The binder covered a patch of a GNAT family acetyltransferase from Cyanophyceae where an aromatic-rich helix lay beside a largely hydrophobic strand, with a basic loop and a second helix along one side. The binder was a nanobody of 126 residues. All structures and effects described here came from computation, and none was measured in an experiment.

Target sequence: MQVTLASLEDLDEVSRLFDQYRVFYNQSSDLDAATKFLQERFQNQDSTVLIARDCDRVVGFTQLYPSFSSVSMKRVWILNDLFVDALYRKQGIAKLLMNAAEQSDLF

Starting nanobody: QVQLVESGGGLVQAGGSLRLSCAVSGRISDKDASGWFRQAPGKEREFVATILPVFDVTLYADSVKGRFTISRDTAKNMVFLQMNSLKIEDTALYYCAVASGGGPPRSMLLGENLYWGQGTQVTVSS

Backbone model:
Amino acid sequence: MQVTLASLEDLDEVSRLFDQYRVFYNQSSDLDAATKFLQERFQNQDSTVLIARDCDRVVGFTQLYPSFSSVSMKRVWILNDLFVDALYRKQGIAKLLMNAAEQSDLF
Amino acid sequence: QVQLVESGGGLVQAGGSLRLSCAVSGRISDKDASGWFRQAPGKEREFVATILPVFDVTLYADSVKGRFTISRDTAKNMVFLQMNSLKIEDTALYYCAVASGGGPPRSMLLGENLYWGQGTQVTVSS
Repeated sequence: MQVTLASLEDLDEVSRLFDQYRVFYNQSSDLDAATKFLQERFQNQDSTVLIARDCDRVVGFTQLYPSFSSVSMKRVWILNDLFVDALYRKQGIAKLLMNAAEQSDLF
Repeated sequence: QVQLVESGGGLVQAGGSLRLSCAVSGRISDKDASGWFRQAPGKEREFVATILPVFDVTLYADSVKGRFTISRDTAKNMVFLQMNSLKIEDTALYYCAVASGGGPPRSMLLGENLYWGQGTQVTVSS
């Protein structure tokens, strides 16, 4: 199980999970819209996405949005989304994602 | 609507422990984050801890890590905060909160779109 920073190369797999995440929280499935939304985030570099992999399969993700503190003059990251594939829950994957985000100073 | 009632606050000496309870009426599920906030006199309400059972996630403010433990009994609609090694700086009105309508951790961390309890006072003396 590995946690990595997602890029456009991961778009299709992250989009699959992002669509599932939206359905999990009572939105309608729309994979094309999910893909376009995430593509824009990657292309504009206006979010940070960490993904968990089981071998080559993406099984979880977290997405953080940037904000800023003017007083401290630094970027602050807001943990916006967290999701783990239903078949992989209760295996510590969300904790791995949170730990990776913390070690990367995204918290 | 969802109603929350906190209990377990009180006066305790520094180094002591308290356990806060929050009874939640109405429907909440494993998908809904629950948490605790606190407000000291003259300060803004601040995040303390959150739990999101569906993913087995707990998160804590840096100031309480290692001393406080959040837990939840989803079947009984109860949220708990075990507070150990209490410091004078922990004196505050403690609020239970649950996320409205599910969704990501953002709501709990930012204090947005939450149902709130009335609060229970914790006072730590030297």

Residues are numbered sequentially along each chain, not by an antibody scheme. At the start, the binder's CDR1 met target Phe24 and Tyr25 on the aromatic helix, CDR2 reached from that helix across the strand to the loop carrying Arg89 and Lys90, and CDR3 lay along the strand from Ile78 to Leu82.

## Variant 1: Phe55Val/Pro104Val

In the starting design, binder Phe55 in CDR2 nestled among target Phe24, Leu82, Phe83, Val84 and Arg89, while Pro104 in CDR3 rested on target Asn80. Per the model, Phe55Val/Pro104Val probably lowered affinity sharply, and the starting design remained the running best. No reliable bound arrangement emerged. Valine may have been too small for the space the ring had filled, but the two replacements were not separated.

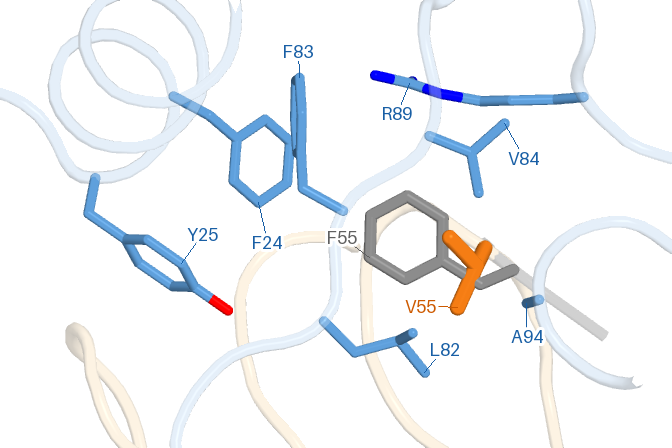
Phe55Val with the old side chain in gray, the new one in orange and target residues, including Phe24, Leu82, Phe83, Val84 and Arg89, in blue. These views use one predicted model apiece and draw its polar contacts as dashes; the text counts only contacts that most of the models share.

## Variant 2: Ser29Thr

Binder Ser29 in CDR1 had no lasting contact with the target. As far as predicted binding went, Ser29Thr was neutral, and it was not kept. Threonine found no partner either, so its extra methyl group presumably mattered little. Binder Val57 lost its contact with target Ala94 at no evident cost.

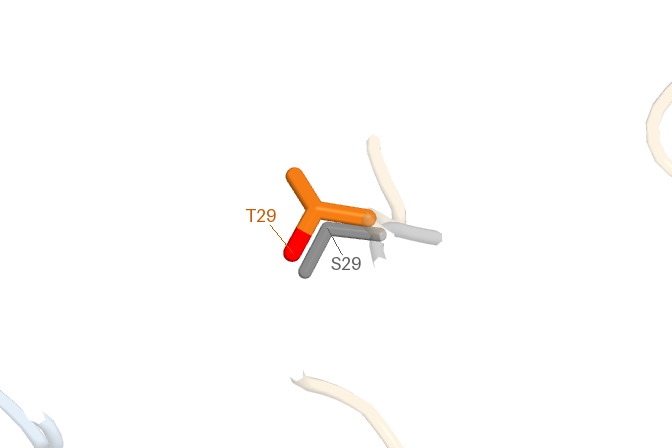
Ser29Thr, with no target residue near enough to be drawn.

## Variant 3: Gly102Leu

Binder Gly102 in CDR3 only grazed target Tyr25. Gly102Leu probably left the modelled binder holding the target more tightly, and it became the running best. Leucine lay against target Tyr21 and Tyr25, and binder Pro104 also settled onto Tyr25. The gain likely came from covering aromatic surface with a hydrophobic side chain where there had been none.

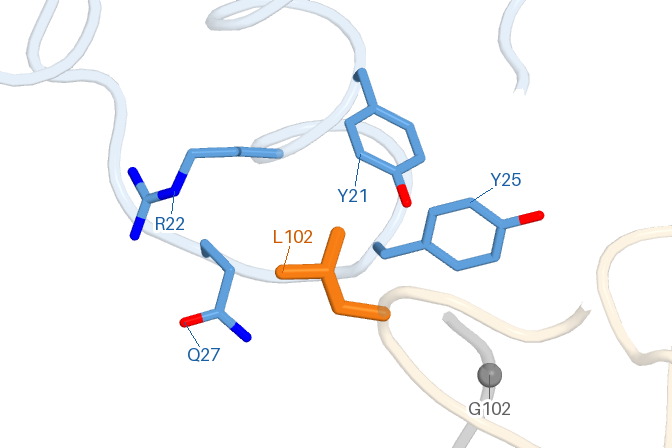
Gly102Leu beside target Tyr21, Arg22, Tyr25 and Gln27, with the old binder laid onto the new pose.

## Variant 4: Leu52Arg

Binder Leu52 in CDR2 lightly brushed target Tyr25 and Leu82. The prediction was that Leu52Arg rendered the binder far less potent at binding than the running best, and it was dropped. Arginine hydrogen-bonded to target Tyr25, but binder Phe55 came off target Leu82, binder Pro104 left Tyr25, and binder Arg106 lost its hydrogen bond to target Asn80. A charged group in these mostly nonpolar surroundings may have unsettled its neighbours.

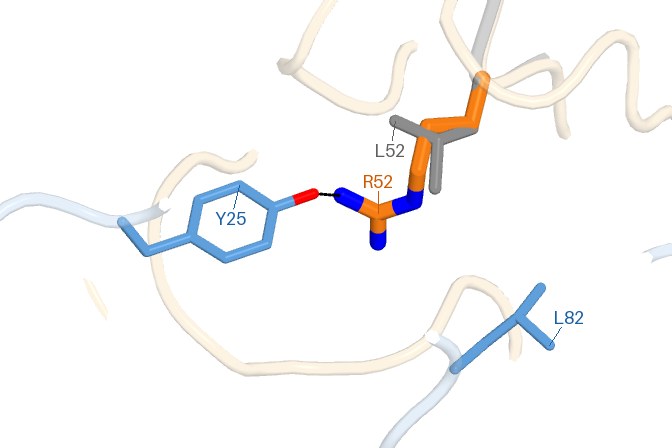
Leu52Arg beside target Tyr25 and Leu82.

## Variant 5: Leu102Pro

Binder Leu102 spanned target Tyr21 and Tyr25. Leu102Pro probably impaired computed binding, so leucine stayed. Proline reached only Tyr25, and binder Pro104 shifted from that ring to target Asn80 and Asp81. The compact, rigid residue seemed unable to cover both tyrosines.

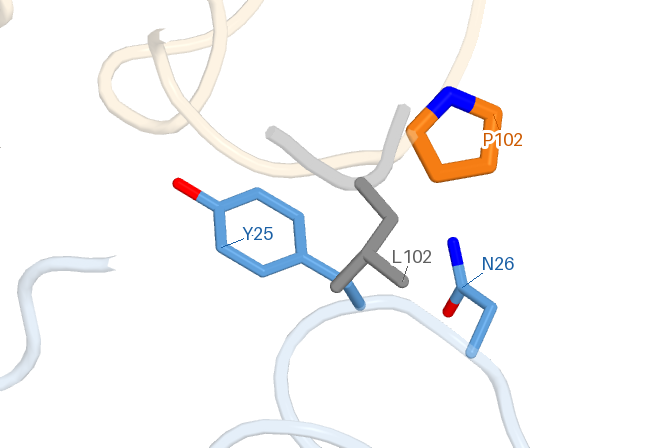
Leu102Pro beside target Tyr25 and Asn26, with the old binder laid onto the new pose.

## Variant 6: Gly101Arg

Binder Gly101 in CDR3 made only glancing contact with target Tyr25. With Gly101Arg in place, the binder was expected to bind less readily, and the running best stood. Arginine made no stable contact, and neighbouring Leu102 lost its hold on target Tyr21. The loop may have needed glycine's small size or backbone freedom to position that leucine.

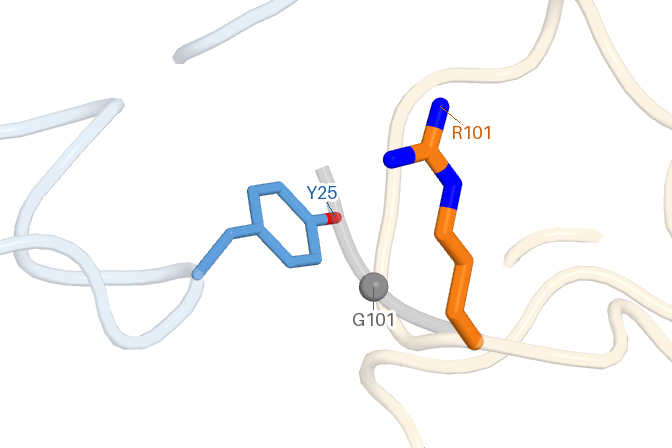
Gly101Arg beside target Tyr25.

## Variant 7: Leu110Ile

Binder Leu110 in CDR3 leaned on target Ile78 in the strand. Per the model, Leu110Ile probably lowered affinity by a large margin, and it was discarded. The binder could no longer be placed with confidence, leaving no contacts to explain so large an effect. Moving the side chain's branch closer to the backbone possibly disturbed the loop.

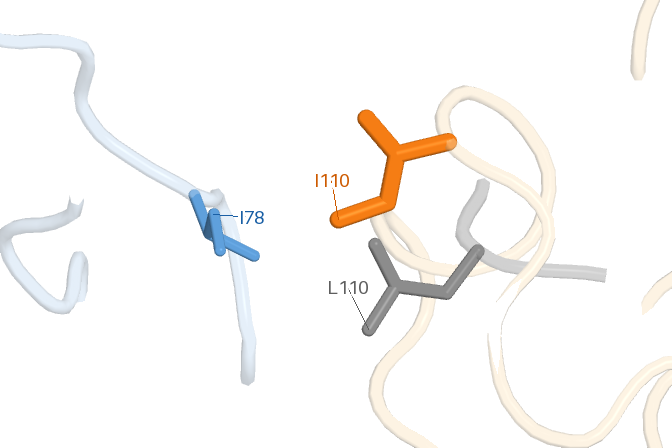
Leu110Ile beside target Ile78.

## Variant 8: Gly101Met

Binder Gly101, at the fringe of target Tyr25, was this time replaced by methionine. For predicted binding, Gly101Met was strongly detrimental, and glycine was retained. Methionine gained no steady partner, while binder Leu102 parted from target Tyr21 and binder Val57 from target Ala94. A charged and a nonpolar side chain had now cost the same Tyr21 contact, suggesting a problem of bulk or backbone shape more than charge.

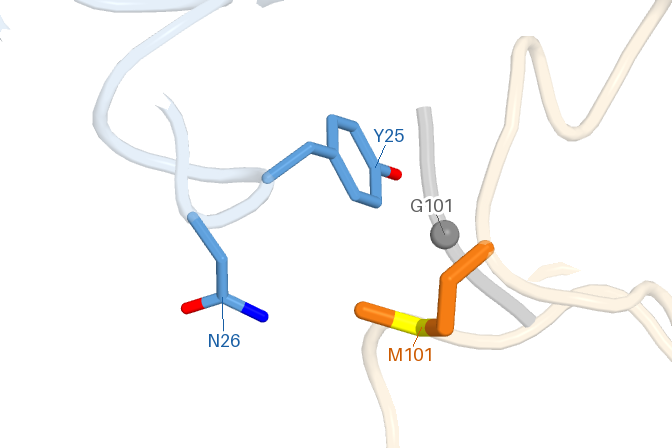
Gly101Met beside target Tyr25 and Asn26.

## Variant 9: Lys31Glu/Pro105Asp

Binder Lys31 in CDR1 lay across target Phe24 and Tyr25, hydrogen-bonding to the backbone of the first and, through its own backbone, to the second. Binder Pro105 in CDR3 touched target Leu79. Lys31Glu/Pro105Asp probably left the modelled binder attached far less tightly, and the pair was not kept. No dependable complex was obtained. Reversing the charge at position 31 or placing a carboxylate against a leucine could each have been responsible.

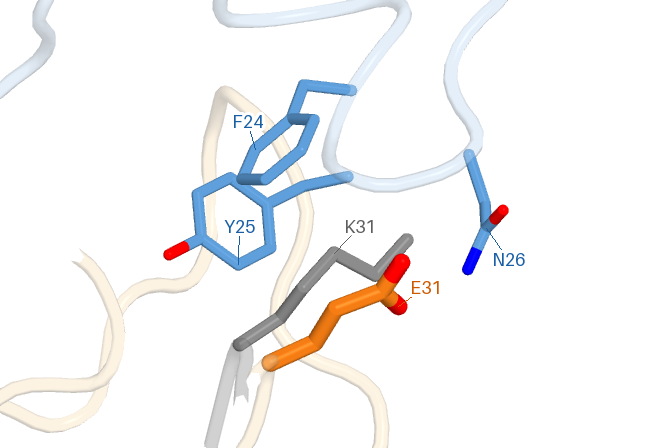
Lys31Glu beside target Phe24, Tyr25 and Asn26, with the variant laid onto the earlier design's pose.

## Variant 10: Leu102Tyr

Binder Leu102 still sat against target Tyr21 and Tyr25. By the computation, Leu102Tyr rendered the binder less potent at binding than the running best, which stayed unchanged. Tyrosine held no consistent contact with the target. Its longer, flat side chain with a polar tip presumably fitted poorly where the branched leucine had lodged.

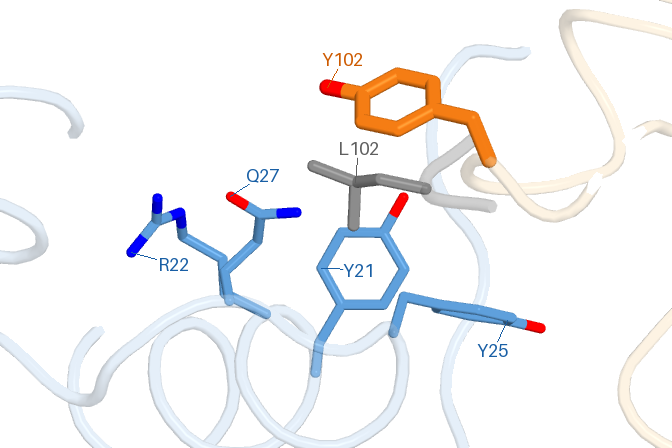
Leu102Tyr beside target Tyr21, Arg22, Tyr25 and Gln27.

## Variant 11: Pro105Phe

In the running best, binder Pro105 contacted only target Leu79. Pro105Phe probably improved predicted binding, and it was carried forward alongside Gly102Leu. The ring reached target Leu79, Leu82 and Met98, so fuller coverage of this hydrophobic patch was a plausible cause. Target Lys95 also gained a salt bridge with binder Asp56 and a contact with binder Val57, although Val57 left target Leu82 and binder Leu110 left target Ile78.

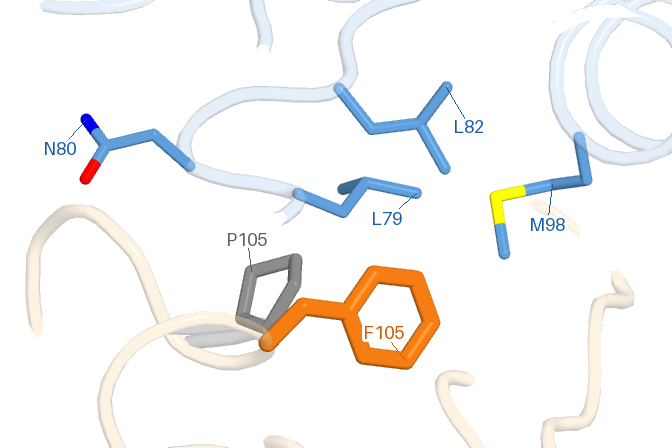
Pro105Phe beside target Leu79, Asn80, Leu82 and Met98.

## Variant 12: Leu52Asp/Gly103Ser

Binder Leu52 skimmed target Tyr25, and Gly103 in CDR3 hydrogen-bonded through its backbone to target Tyr21. Carrying Leu52Asp/Gly103Ser, the binder was predicted to bind less readily, and neither replacement was kept.

Serine preserved the backbone bond and added hydrogen bonds to target Tyr21, Asp81 and the Asn80 backbone, while aspartate hardly touched Tyr25. Among other shifts, binder Lys31 lost its backbone bond to target Tyr25, and binder Asp56 switched its salt bridge from target Lys95 to Lys90. As with arginine, a charge at position 52 may have been costly, though its share was not isolated.

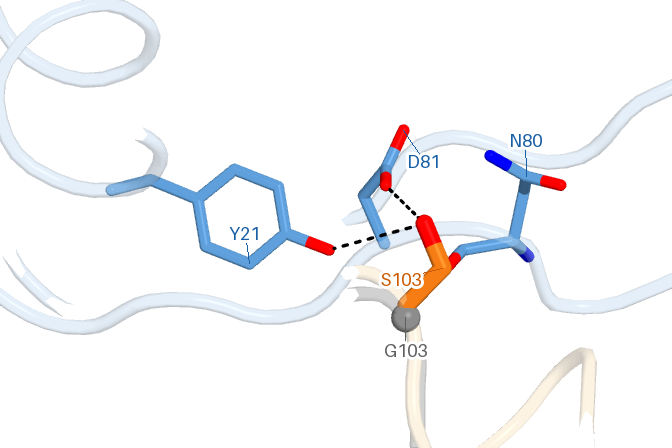
Gly103Ser beside target Tyr21, Asn80 and Asp81.

## Variant 13: Pro53Val/Gly103Ser

Binder Pro53 in CDR2 and Gly103 made backbone hydrogen bonds to target Lys90 and Tyr21, respectively. Per the model, Pro53Val/Gly103Ser probably did not alter affinity, and the running best stood. Both bonds survived and serine made the same additional ones as before, but binder Phe105 slipped off target Met98 and binder Val57 off target Lys95. The new hydrogen bonds may only have repaid the cost of stripping water from polar groups, or the two replacements may have offset each other.

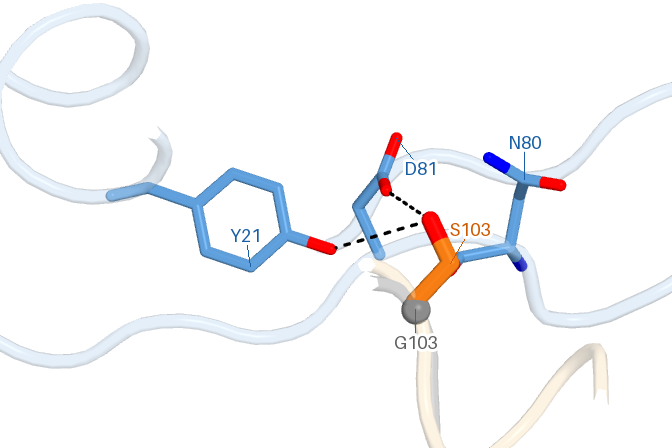
Gly103Ser with target Tyr21, Asn80 and Asp81 drawn around it.

## Variant 14: Ile28Thr

Binder Ile28 in CDR1 had no regular partner on the target. As far as computed binding went, Ile28Thr was neutral, and it was not adopted. Threonine also stayed clear and the other contacts held, as would be expected for a position outside the interface.

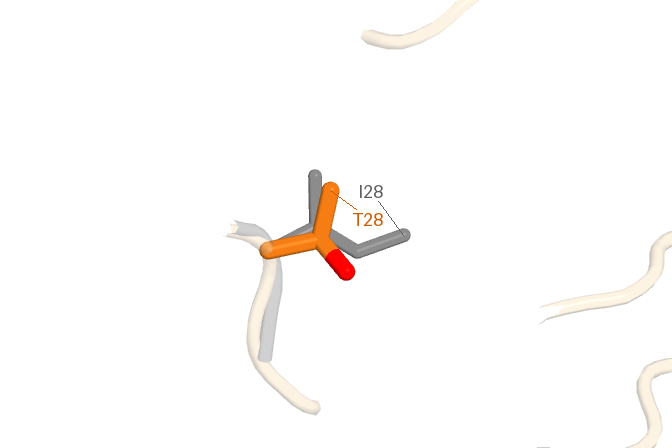
Ile28Thr, with no target residue close enough to appear.

## Variant 15: Phe55Asp

In the running best, binder Phe55 pressed against target Leu82, Phe83, Val84 and Arg89. Phe55Asp probably left the modelled binder gripping the target much less tightly, so phenylalanine stayed. Aspartate kept the Arg89 contact and hydrogen-bonded to the backbone of target Lys90, but abandoned all three strand residues. Binder Lys31 and Pro53 also lost their backbone bonds to the target. Despite the nearby basic loop, this site appeared to need a large hydrophobic group, consistent with the earlier variant containing Phe55Val.

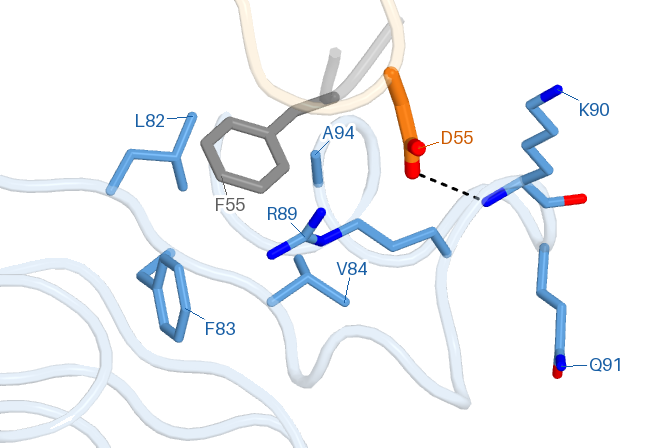
Phe55Asp among target residues including Leu82, Phe83, Val84, Arg89 and Lys90.

## Variant 16: Pro53Val/Phe105Leu

Binder Pro53 bonded through its backbone to target Lys90, and binder Phe105 covered target Leu79, Leu82 and Met98. Pro53Val/Phe105Leu was predicted to render the binder more potent at binding than the running best, and both replacements were carried forward.

Valine kept the Lys90 bond, and leucine kept Leu79 and Leu82 without reaching Met98. Binder Phe55, Arg106 and Leu109 gained contacts with target Phe24, Ile78 and Phe107, respectively, while CDR2 lost its links to target Ala94 and Lys95. The loops may have seated better overall, but neither replacement could be credited alone.

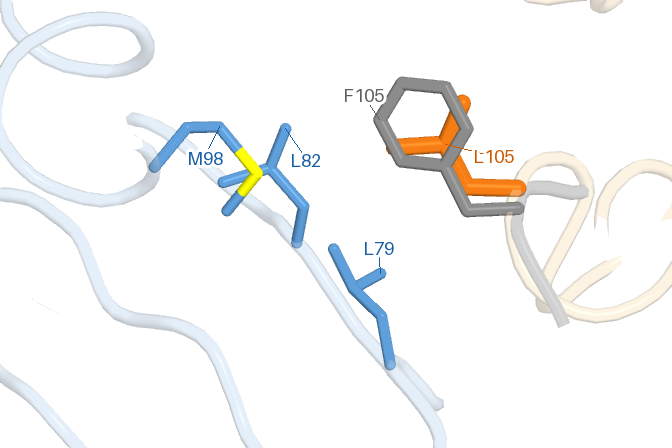
Phe105Leu beside target Leu79, Leu82 and Met98.

## Variant 17: Ser29Pro

Binder Ser29 still made no persistent contact with the target. Ser29Pro probably made no difference to predicted binding, and serine was retained. Proline did not engage the target either, though binder Val57 regained target Ala94. As with threonine, the position seemed tolerant because it lay away from the contact surface.

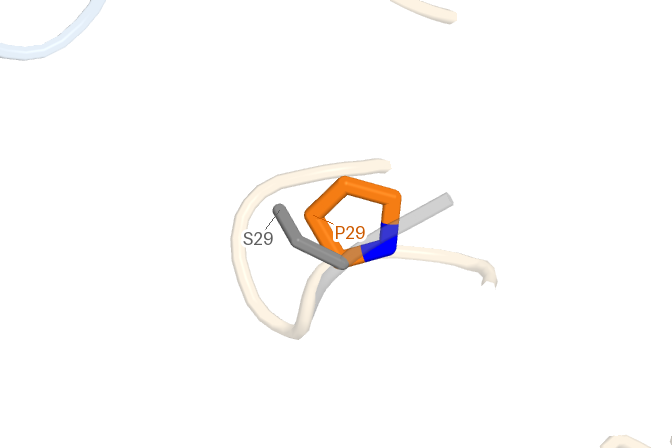
Ser29Pro, with no target residue within drawing range.

## The overall best and what the target favored

The overall best was variant 16, which differed from the start by Pro53Val/Gly102Leu/Pro105Leu. It was predicted to bind far better than the starting nanobody, and its interface was modelled with confidence.

Final nanobody: QVQLVESGGGLVQAGGSLRLSCAVSGRISDKDASGWFRQAPGKEREFVATILVVFDVTLYADSVKGRFTISRDTAKNMVFLQMNSLKIEDTALYYCAVASGLGPLRSMLLGENLYWGQGTQVTVSS

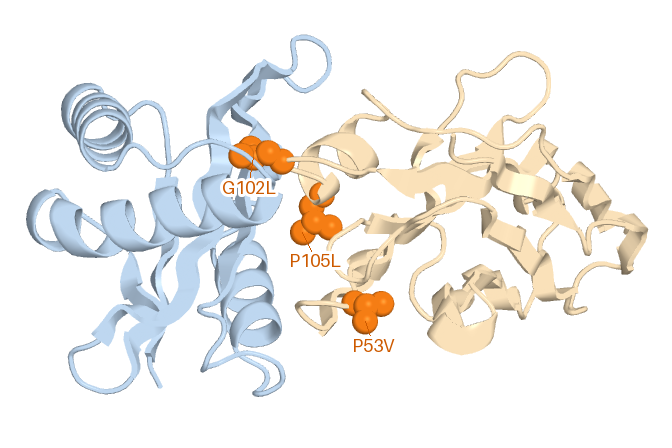
The whole final complex, with the target in pale blue, the binder in pale orange and the side chains that differ from the start as orange spheres.

The predictions favored well-fitted hydrophobic side chains at three binder positions: phenylalanine at 55 against target Phe24 and Leu82 to Val84, leucine at 102 across target Tyr21 and Tyr25, and leucine or phenylalanine at 105 over target Leu79 and Leu82. Leucine at 105 did best in the company of valine at 53. Around this core, binder Lys31 held target Phe24 and Tyr25, binder Arg106 hydrogen-bonded to target Asn80, and binder Asp56 and Lys65 formed salt bridges with target Lys90 and Glu102, although none of these four was tested alone.

The predictions also favored keeping the binder's Gly101, Leu52 and Leu110 despite their modest contacts, whereas positions 28 and 29 tolerated the replacements tried. They argued against charge at 52 or 55, a long side chain at 101, proline or tyrosine at 102, isoleucine at 110, and acidic residues at 31 and 105 together. Extra hydrogen bonds brought no predicted gain in the variants that gave up hydrophobic contacts along the way.